Side-chain changes in a nanobody against a DUF4304 protein

The target is a DUF4304 domain-containing protein from Micromonospora: MGDVRATYRAMLRDDIAPALRALGFSSRYSLPDPESWALLGFQSSRFNTSESLTFTVNLCAVSRLVWESRRREQGHLPEKPSPRTFYGHFVWSCRLGHVMPVDKDVWWNLDEDAEAKGVASEVVAAISAYGLPSLRERL

The starting nanobody, numbered sequentially rather than by an antibody scheme, is: EVQLVESGGGLVQPGRSLTLSCAASGFDFSIAESGWYRQAPGKQRELVAAINGENTYYADSVKGRFTISRDNAKNSIYLQMNSLRPEDTALYYCAAAGPFSDLFYWGQGTQVTVSS

Here is the predicted structure of the unmutated complex.
Amino acid sequence: MGDVRATYRAMLRDDIAPALRALGFSSRYSLPDPESWALLGFQSSRFNTSESLTFTVNLCAVSRLVWESRRREQGHLPEKPSPRTFYGHFVWSCRLGHVMPVDKDVWWNLDEDAEAKGVASEVVAAISAYGLPSLRERL
Amino acid sequence: EVQLVESGGGLVQPGRSLTLSCAASGFDFSIAESGWYRQAPGKQRELVAAINGENTYYADSVKGRFTISRDNAKNSIYLQMNSLRPEDTALYYCAAAGPFSDLFYWGQGTQVTVSS
Repeated sequence: MGDVRATYRAMLRDDIAPALRALGFSSRYSLPDPESWALLGFQSSRFNTSESLTFTVNLCAVSRLVWESRRREQGHLPEKPSPRTFYGHFVWSCRLGHVMPVDKDVWWNLDEDAEAKGVASEVVAAISAYGLPSLRERL
Repeated sequence: EVQLVESGGGLVQPGRSLTLSCAASGFDFSIAESGWYRQAPGKQRELVAAINGENTYYADSVKGRFTISRDNAKNSIYLQMNSLRPEDTALYYCAAAGPFSDLFYWGQGTQVTVSS
């Protein structure tokens, strides 16, 4: 009956962020590398209600050389890519579900009955088993 | 240019069924969030059903009667509306959001009228 968006933000802050730091991600979920940008990001649905929220995980990677070349050409591009933005095919981007064995667009749900810690555990496990290796493969 | 085109609306008697269709061009439903909204005269637009990946959502007023689906090969979503009631009378809109940031799209709407 509470605001599921507050639950989602708390889950990201308290349950997911610490676990991803333990896996080697920096703040805002980049995987440090001298030659590449490799990042993940969370995306909540545009179709959420006050009682139900779904969200997913986006992955992206691009060499720093390629990224900087494009930044010179396109002055509006940020210092590092955003996993929430489509930049075209020069940036590898993928939903987490498509690097999982199911190979489908996977979303997780928070509602009145969902335990946020349990959902966070599932997400972290999927990132650890499939997301992180996929990002490392692109380094 | 993105276009969402609804079809399948009409005038039907209570208890009958309709299937709404929404075809996309310039936009790929297989990687999108999408759904159906409706707006009755004098009322605010409300979410009826949504589909994200394999997850579906339904408003309480339509649960058990309406089914949303997606056909990636036809780049379309559908709303099967069974056991229609007069209170389902509304302009029905297809809606979609891309996998990334600011792109939220609306169709023009298709009218469903349920009347004796």

All structures and binding changes described here are predicted by a model, not measured.

What happens when the binder takes G53L in CDR2 with P99D and F104L in CDR3? Computed binding goes down. Binder G53 and P99 only graze the target, whereas F104 rests against target R46 and F47. The variant has no reliable placement, so its contacts cannot show which change is responsible. The starting design remains the current lead.

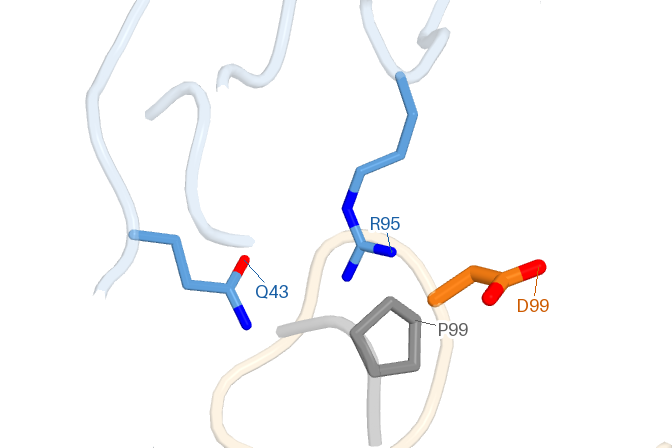
P99D is shown near target Q43 and R95, with the old side chain gray, the new one orange and target residues blue. The close-ups each come from a single predicted structure, whose polar contacts are dashed; only those that persist from model to model count as bonds in the text.

How does E33F in the binder's CDR1 fare? It is predicted to be deleterious. The glutamate hydrogen bonds to target Q43, S45 and the backbone of R46, while lying against F47 and W107. The variant's pose is uncertain, but a phenyl ring cannot make those bonds, which probably explains the loss.

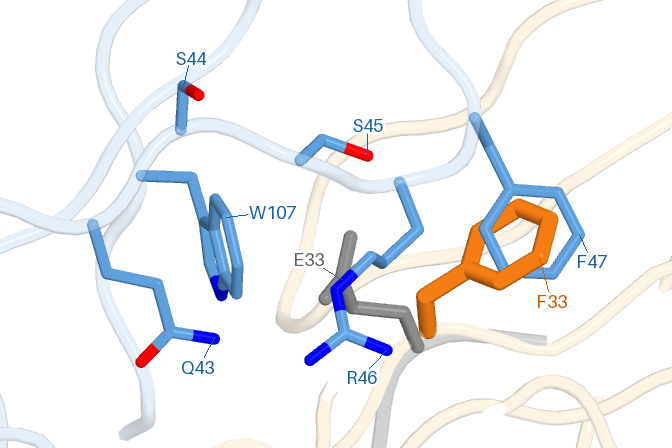
E33F is laid onto the earlier pose, among target Q43, S45, R46, F47 and W107.

What about E33V, paired with S101Q in CDR3? This pair comes out behind in the prediction. Binder S101 bonds through its backbone to target R46 and R84, which glutamine could in principle also do, although no dependable pose emerges. Valine, like phenylalanine, lacks the polar group of E33, making that change the likelier cause.

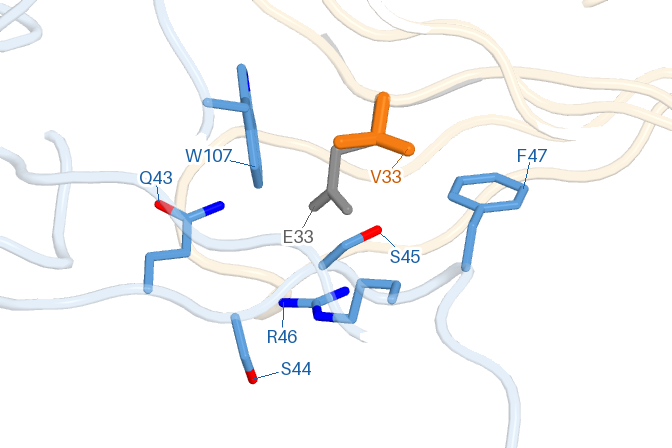
E33V is laid onto the earlier pose, beside target Q43, S45, R46, F47 and W107.

What does N55V in CDR2 do? It is expected to enhance affinity greatly. The asparagine only brushes target T54, W107 and N109, while valine settles against T54 and W107. A small nonpolar branch seems to suit the threonine methyl and the tryptophan ring. Binder I31 also gains a backbone hydrogen bond to target R95. This variant becomes the current lead.

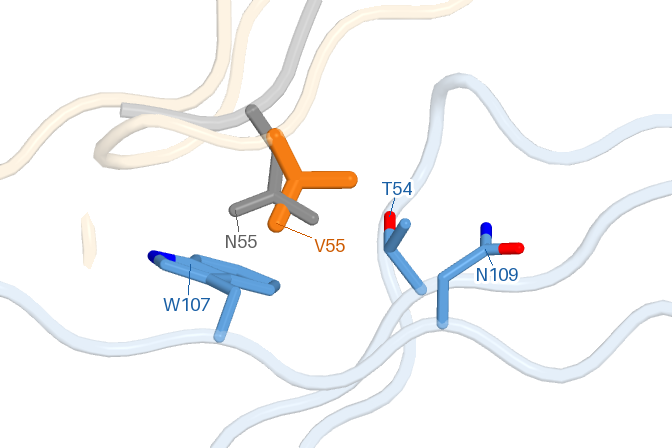
N55V is shown with target T54, W107 and N109.

How does the current lead respond to G35Y in CDR1 with F100A in CDR3? Computed binding drops sharply. Binder F100 lies along target R84, T85 and F86, and G35 sits at the edge of target F47. Alanine removes a broad contact surface and tyrosine may crowd F47, but the variant cannot be placed with confidence and the two effects cannot be separated.

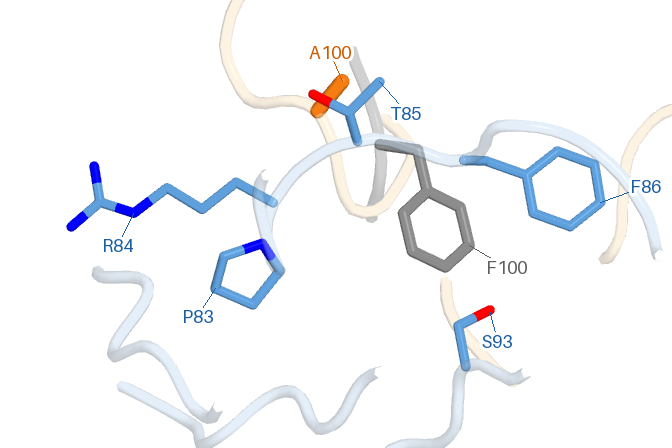
F100A is shown with target P83, R84, T85, F86 and S93.

What is the effect of D28T in CDR1? It is predicted to be neutral and is not kept. Neither residue makes a lasting contact with the target. The backbone bond from binder I31 to target R95 disappears, suggesting that this bond contributes little alone.

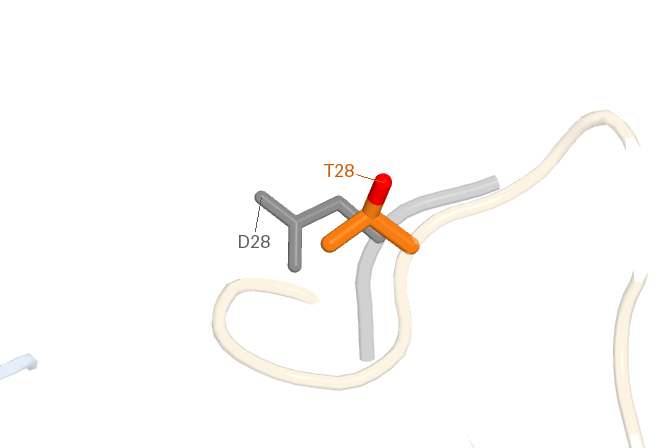
D28T is shown with no target residue near enough to draw.

What follows from I31T in CDR1 together with V55N in CDR2? The pair is predicted to destabilize the complex strongly. Binder N55 still meets target W107 but loses the fit against T54. Binder T31 only skims target R95 and D105, without the backbone bond, and F100 loses contact with target T85. Since N55V alone gives a large gain, its reversal probably explains much of this loss.

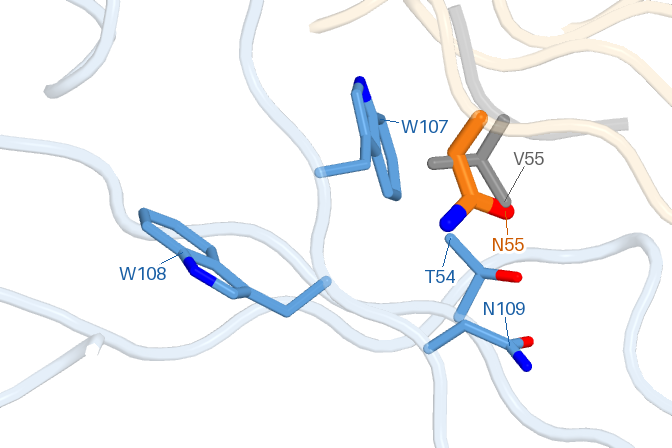
V55N is shown with target T54, W107, W108 and N109.

How does F100W in CDR3 compare with the current lead? Computed binding is about the same, so phenylalanine stays. Both rings rest on target R84, T85 and F86. This loop appears to accept either aromatic side chain, with no reward for the larger one.

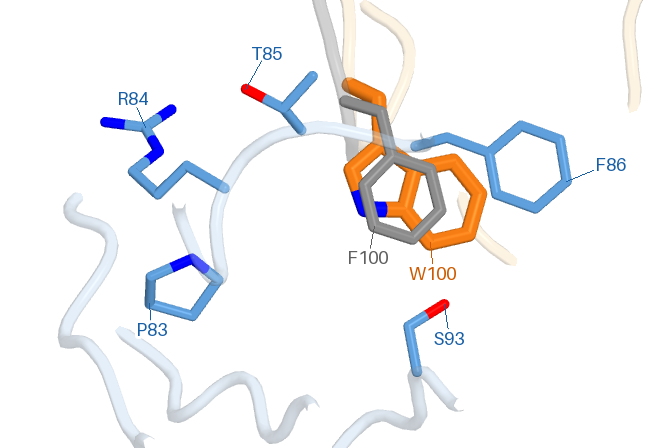
F100W is shown with target P83, R84, T85, F86 and S93.

What does D102T in CDR3 bring? It comes out level in the prediction and is not carried forward. The aspartate makes only glancing contact with target R46 and R84, and the threonine variant adds a backbone hydrogen bond to R46. Despite the nearby arginines, a negative charge seems unnecessary here.

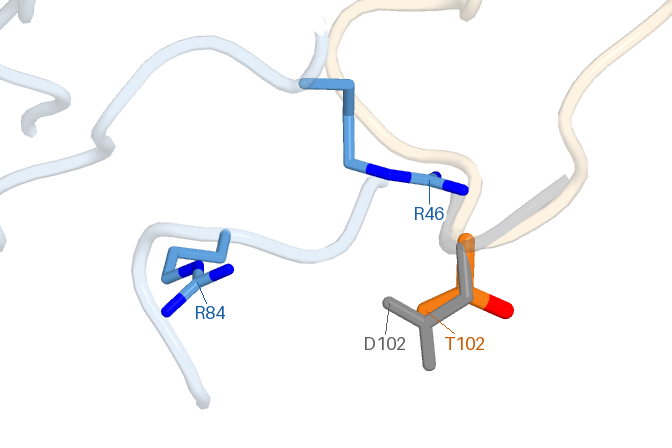
D102T is shown with target R46 and R84.

What happens with S34G in CDR1, G53R in CDR2 and L103F in CDR3? This step is expected to reduce affinity greatly. All the original residues make only light contact: S34 with target F47, G53 with target D105 and W107, and L103 with target R46. With no trustworthy pose, the contacts do not explain the result. Both steps that enlarge G53 fall behind, hinting at limited room, but neither isolates it.

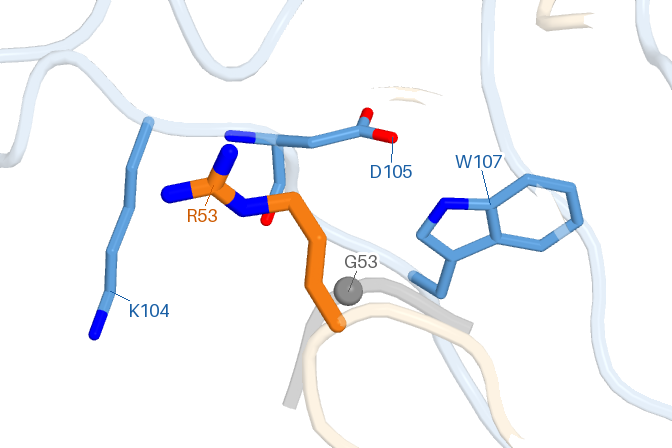
G53R is shown with target K104, D105 and W107.

How do G98P and F104M, both in CDR3, fare together? They are predicted to be beneficial, and both join the current lead. Proline keeps the glycine's backbone bond to target R46, while methionine retains the phenylalanine's contact with target F47 but not R46. Binder F100 now also reaches target N58 and S93 and forms a backbone-to-backbone bond with F86. Proline may hold the loop in a helpful shape, or flexible methionine may let it settle, so neither gets sole credit.

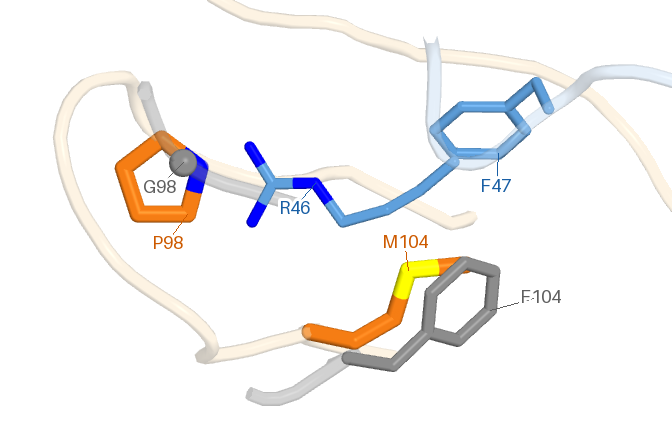
F104M and G98P are shown with target R46 and F47.

What comes of G35S in CDR1 with A50E in CDR2? The variant falls far behind in the prediction. Binder A50 sits against target F47, with G35 at the fringe of the same ring. The new arrangement is uncertain, but a larger, charged glutamate would plausibly fit this nonpolar pocket poorly, and serine may add crowding.

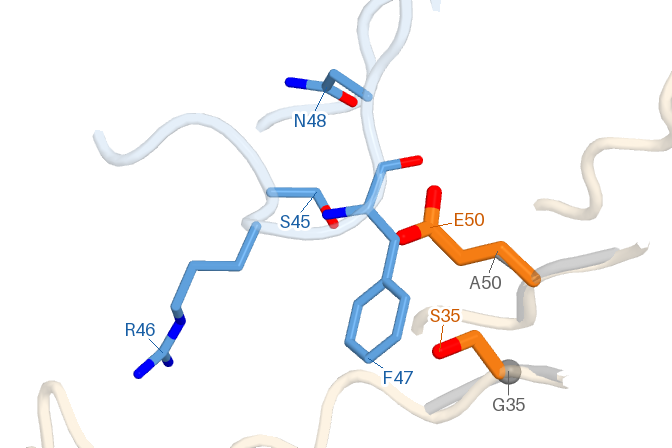
A50E and G35S are laid onto the earlier pose, near target S45, R46, F47 and N48.

What do A97P and D102G in CDR3 do? They are predicted to be strongly deleterious. Locally, contacts grow: proline meets target F47 as well as R46, and glycine gains a backbone bond to R46. However, binder E33 loses its hydrogen bond to target Q43, and its salt bridge with R46 in the current lead gives way to simple contact. Binder A95 also loses its contact with target F47. These losses elsewhere probably outweigh the local gains.

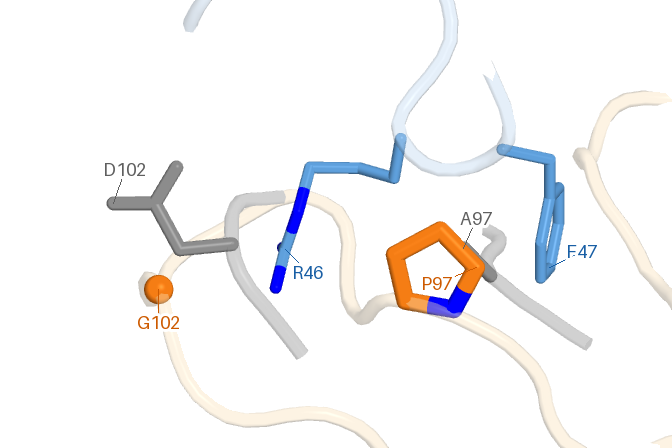
A97P and D102G are shown with target R46 and F47.

How does the CDR1 pair S34Y and G35Y perform? Computed binding goes down steeply. Both original residues are small and only brush target F47, and the variant finds no convincing placement. Every step that enlarges G35 does much worse, which suggests tight space there, although each includes another change.

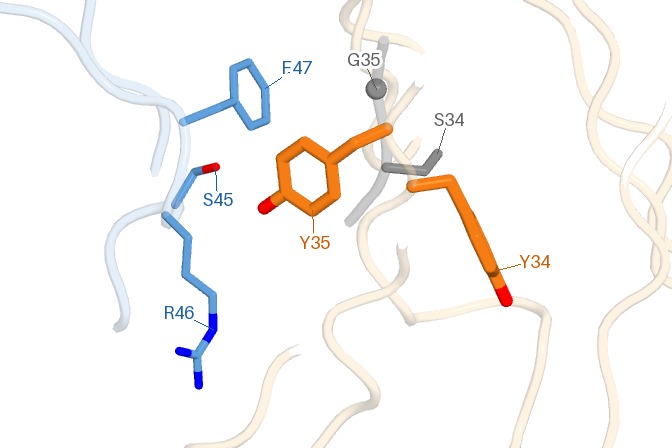
G35Y and S34Y are shown with target S45, R46 and F47.

What results from S34M in CDR1 with P99G and L103G in CDR3? The combination is predicted to stabilize the complex and becomes the current lead. Direct contacts hardly differ: binder M34 still grazes target F47, G99 grazes target R95, and G103 keeps the leucine's backbone bond to target R46. Binder I31 now leans against target R95. The glycines may let the loop adjust, but the contacts do not reveal which change helps.

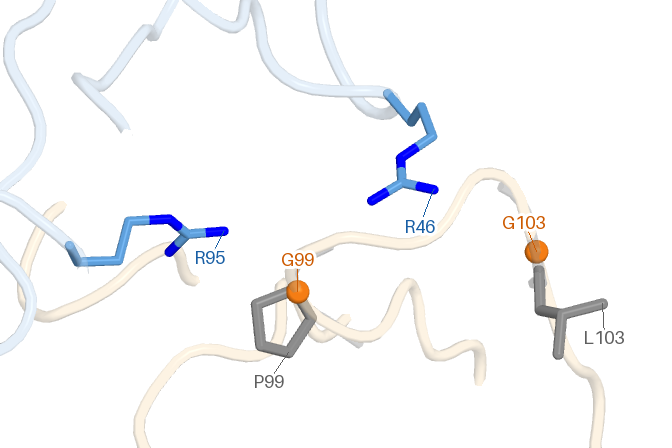
L103G and P99G are shown with target R46 and R95.

The best design overall carries S34M, N55V, G98P, P99G, L103G and F104M. It comes out far ahead of the start in the prediction, with a confidently modelled interface. Its sequence is: EVQLVESGGGLVQPGRSLTLSCAASGFDFSIAEMGWYRQAPGKQRELVAAINGEVTYYADSVKGRFTISRDNAKNSIYLQMNSLRPEDTALYYCAAAPGFSDGMYWGQGTQVTVSS

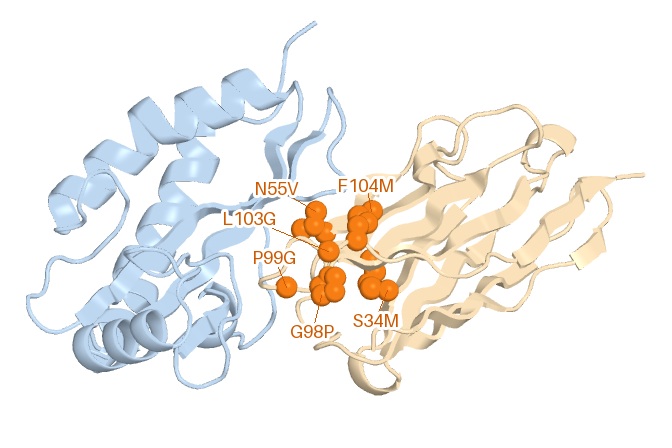
The final complex is shown with the target pale blue, the binder pale orange and side chains that differ from the start as orange spheres.

Against this target, the predictions favor a binder that grips the loop bearing R46 and F47. Target F47 is met by a largely nonpolar pocket of binder framework residues Y37 and L47, together with A50, A95 and M104. Beside it, glutamate is favored at binder position 33, where it bonds to target Q43 and S45 and pairs with R46. The CDR3 backbone also holds R46 through P98, S101 and G103, so loop shape probably matters alongside side-chain chemistry.

Around this core, the predictions favor a small nonpolar residue at binder position 55, against target T54 and W107, and an aromatic ring at position 100, along target R84 to F86. Binder E54 pairs with target K104, though no step tests it. The clearest thing to avoid is a nonpolar replacement for binder E33. On the weaker evidence of combined changes, the predictions also disfavor bulk at binder positions 35 and 53, charge at 50, loss of the ring at 100, and CDR3 changes that disturb the bonds of E33.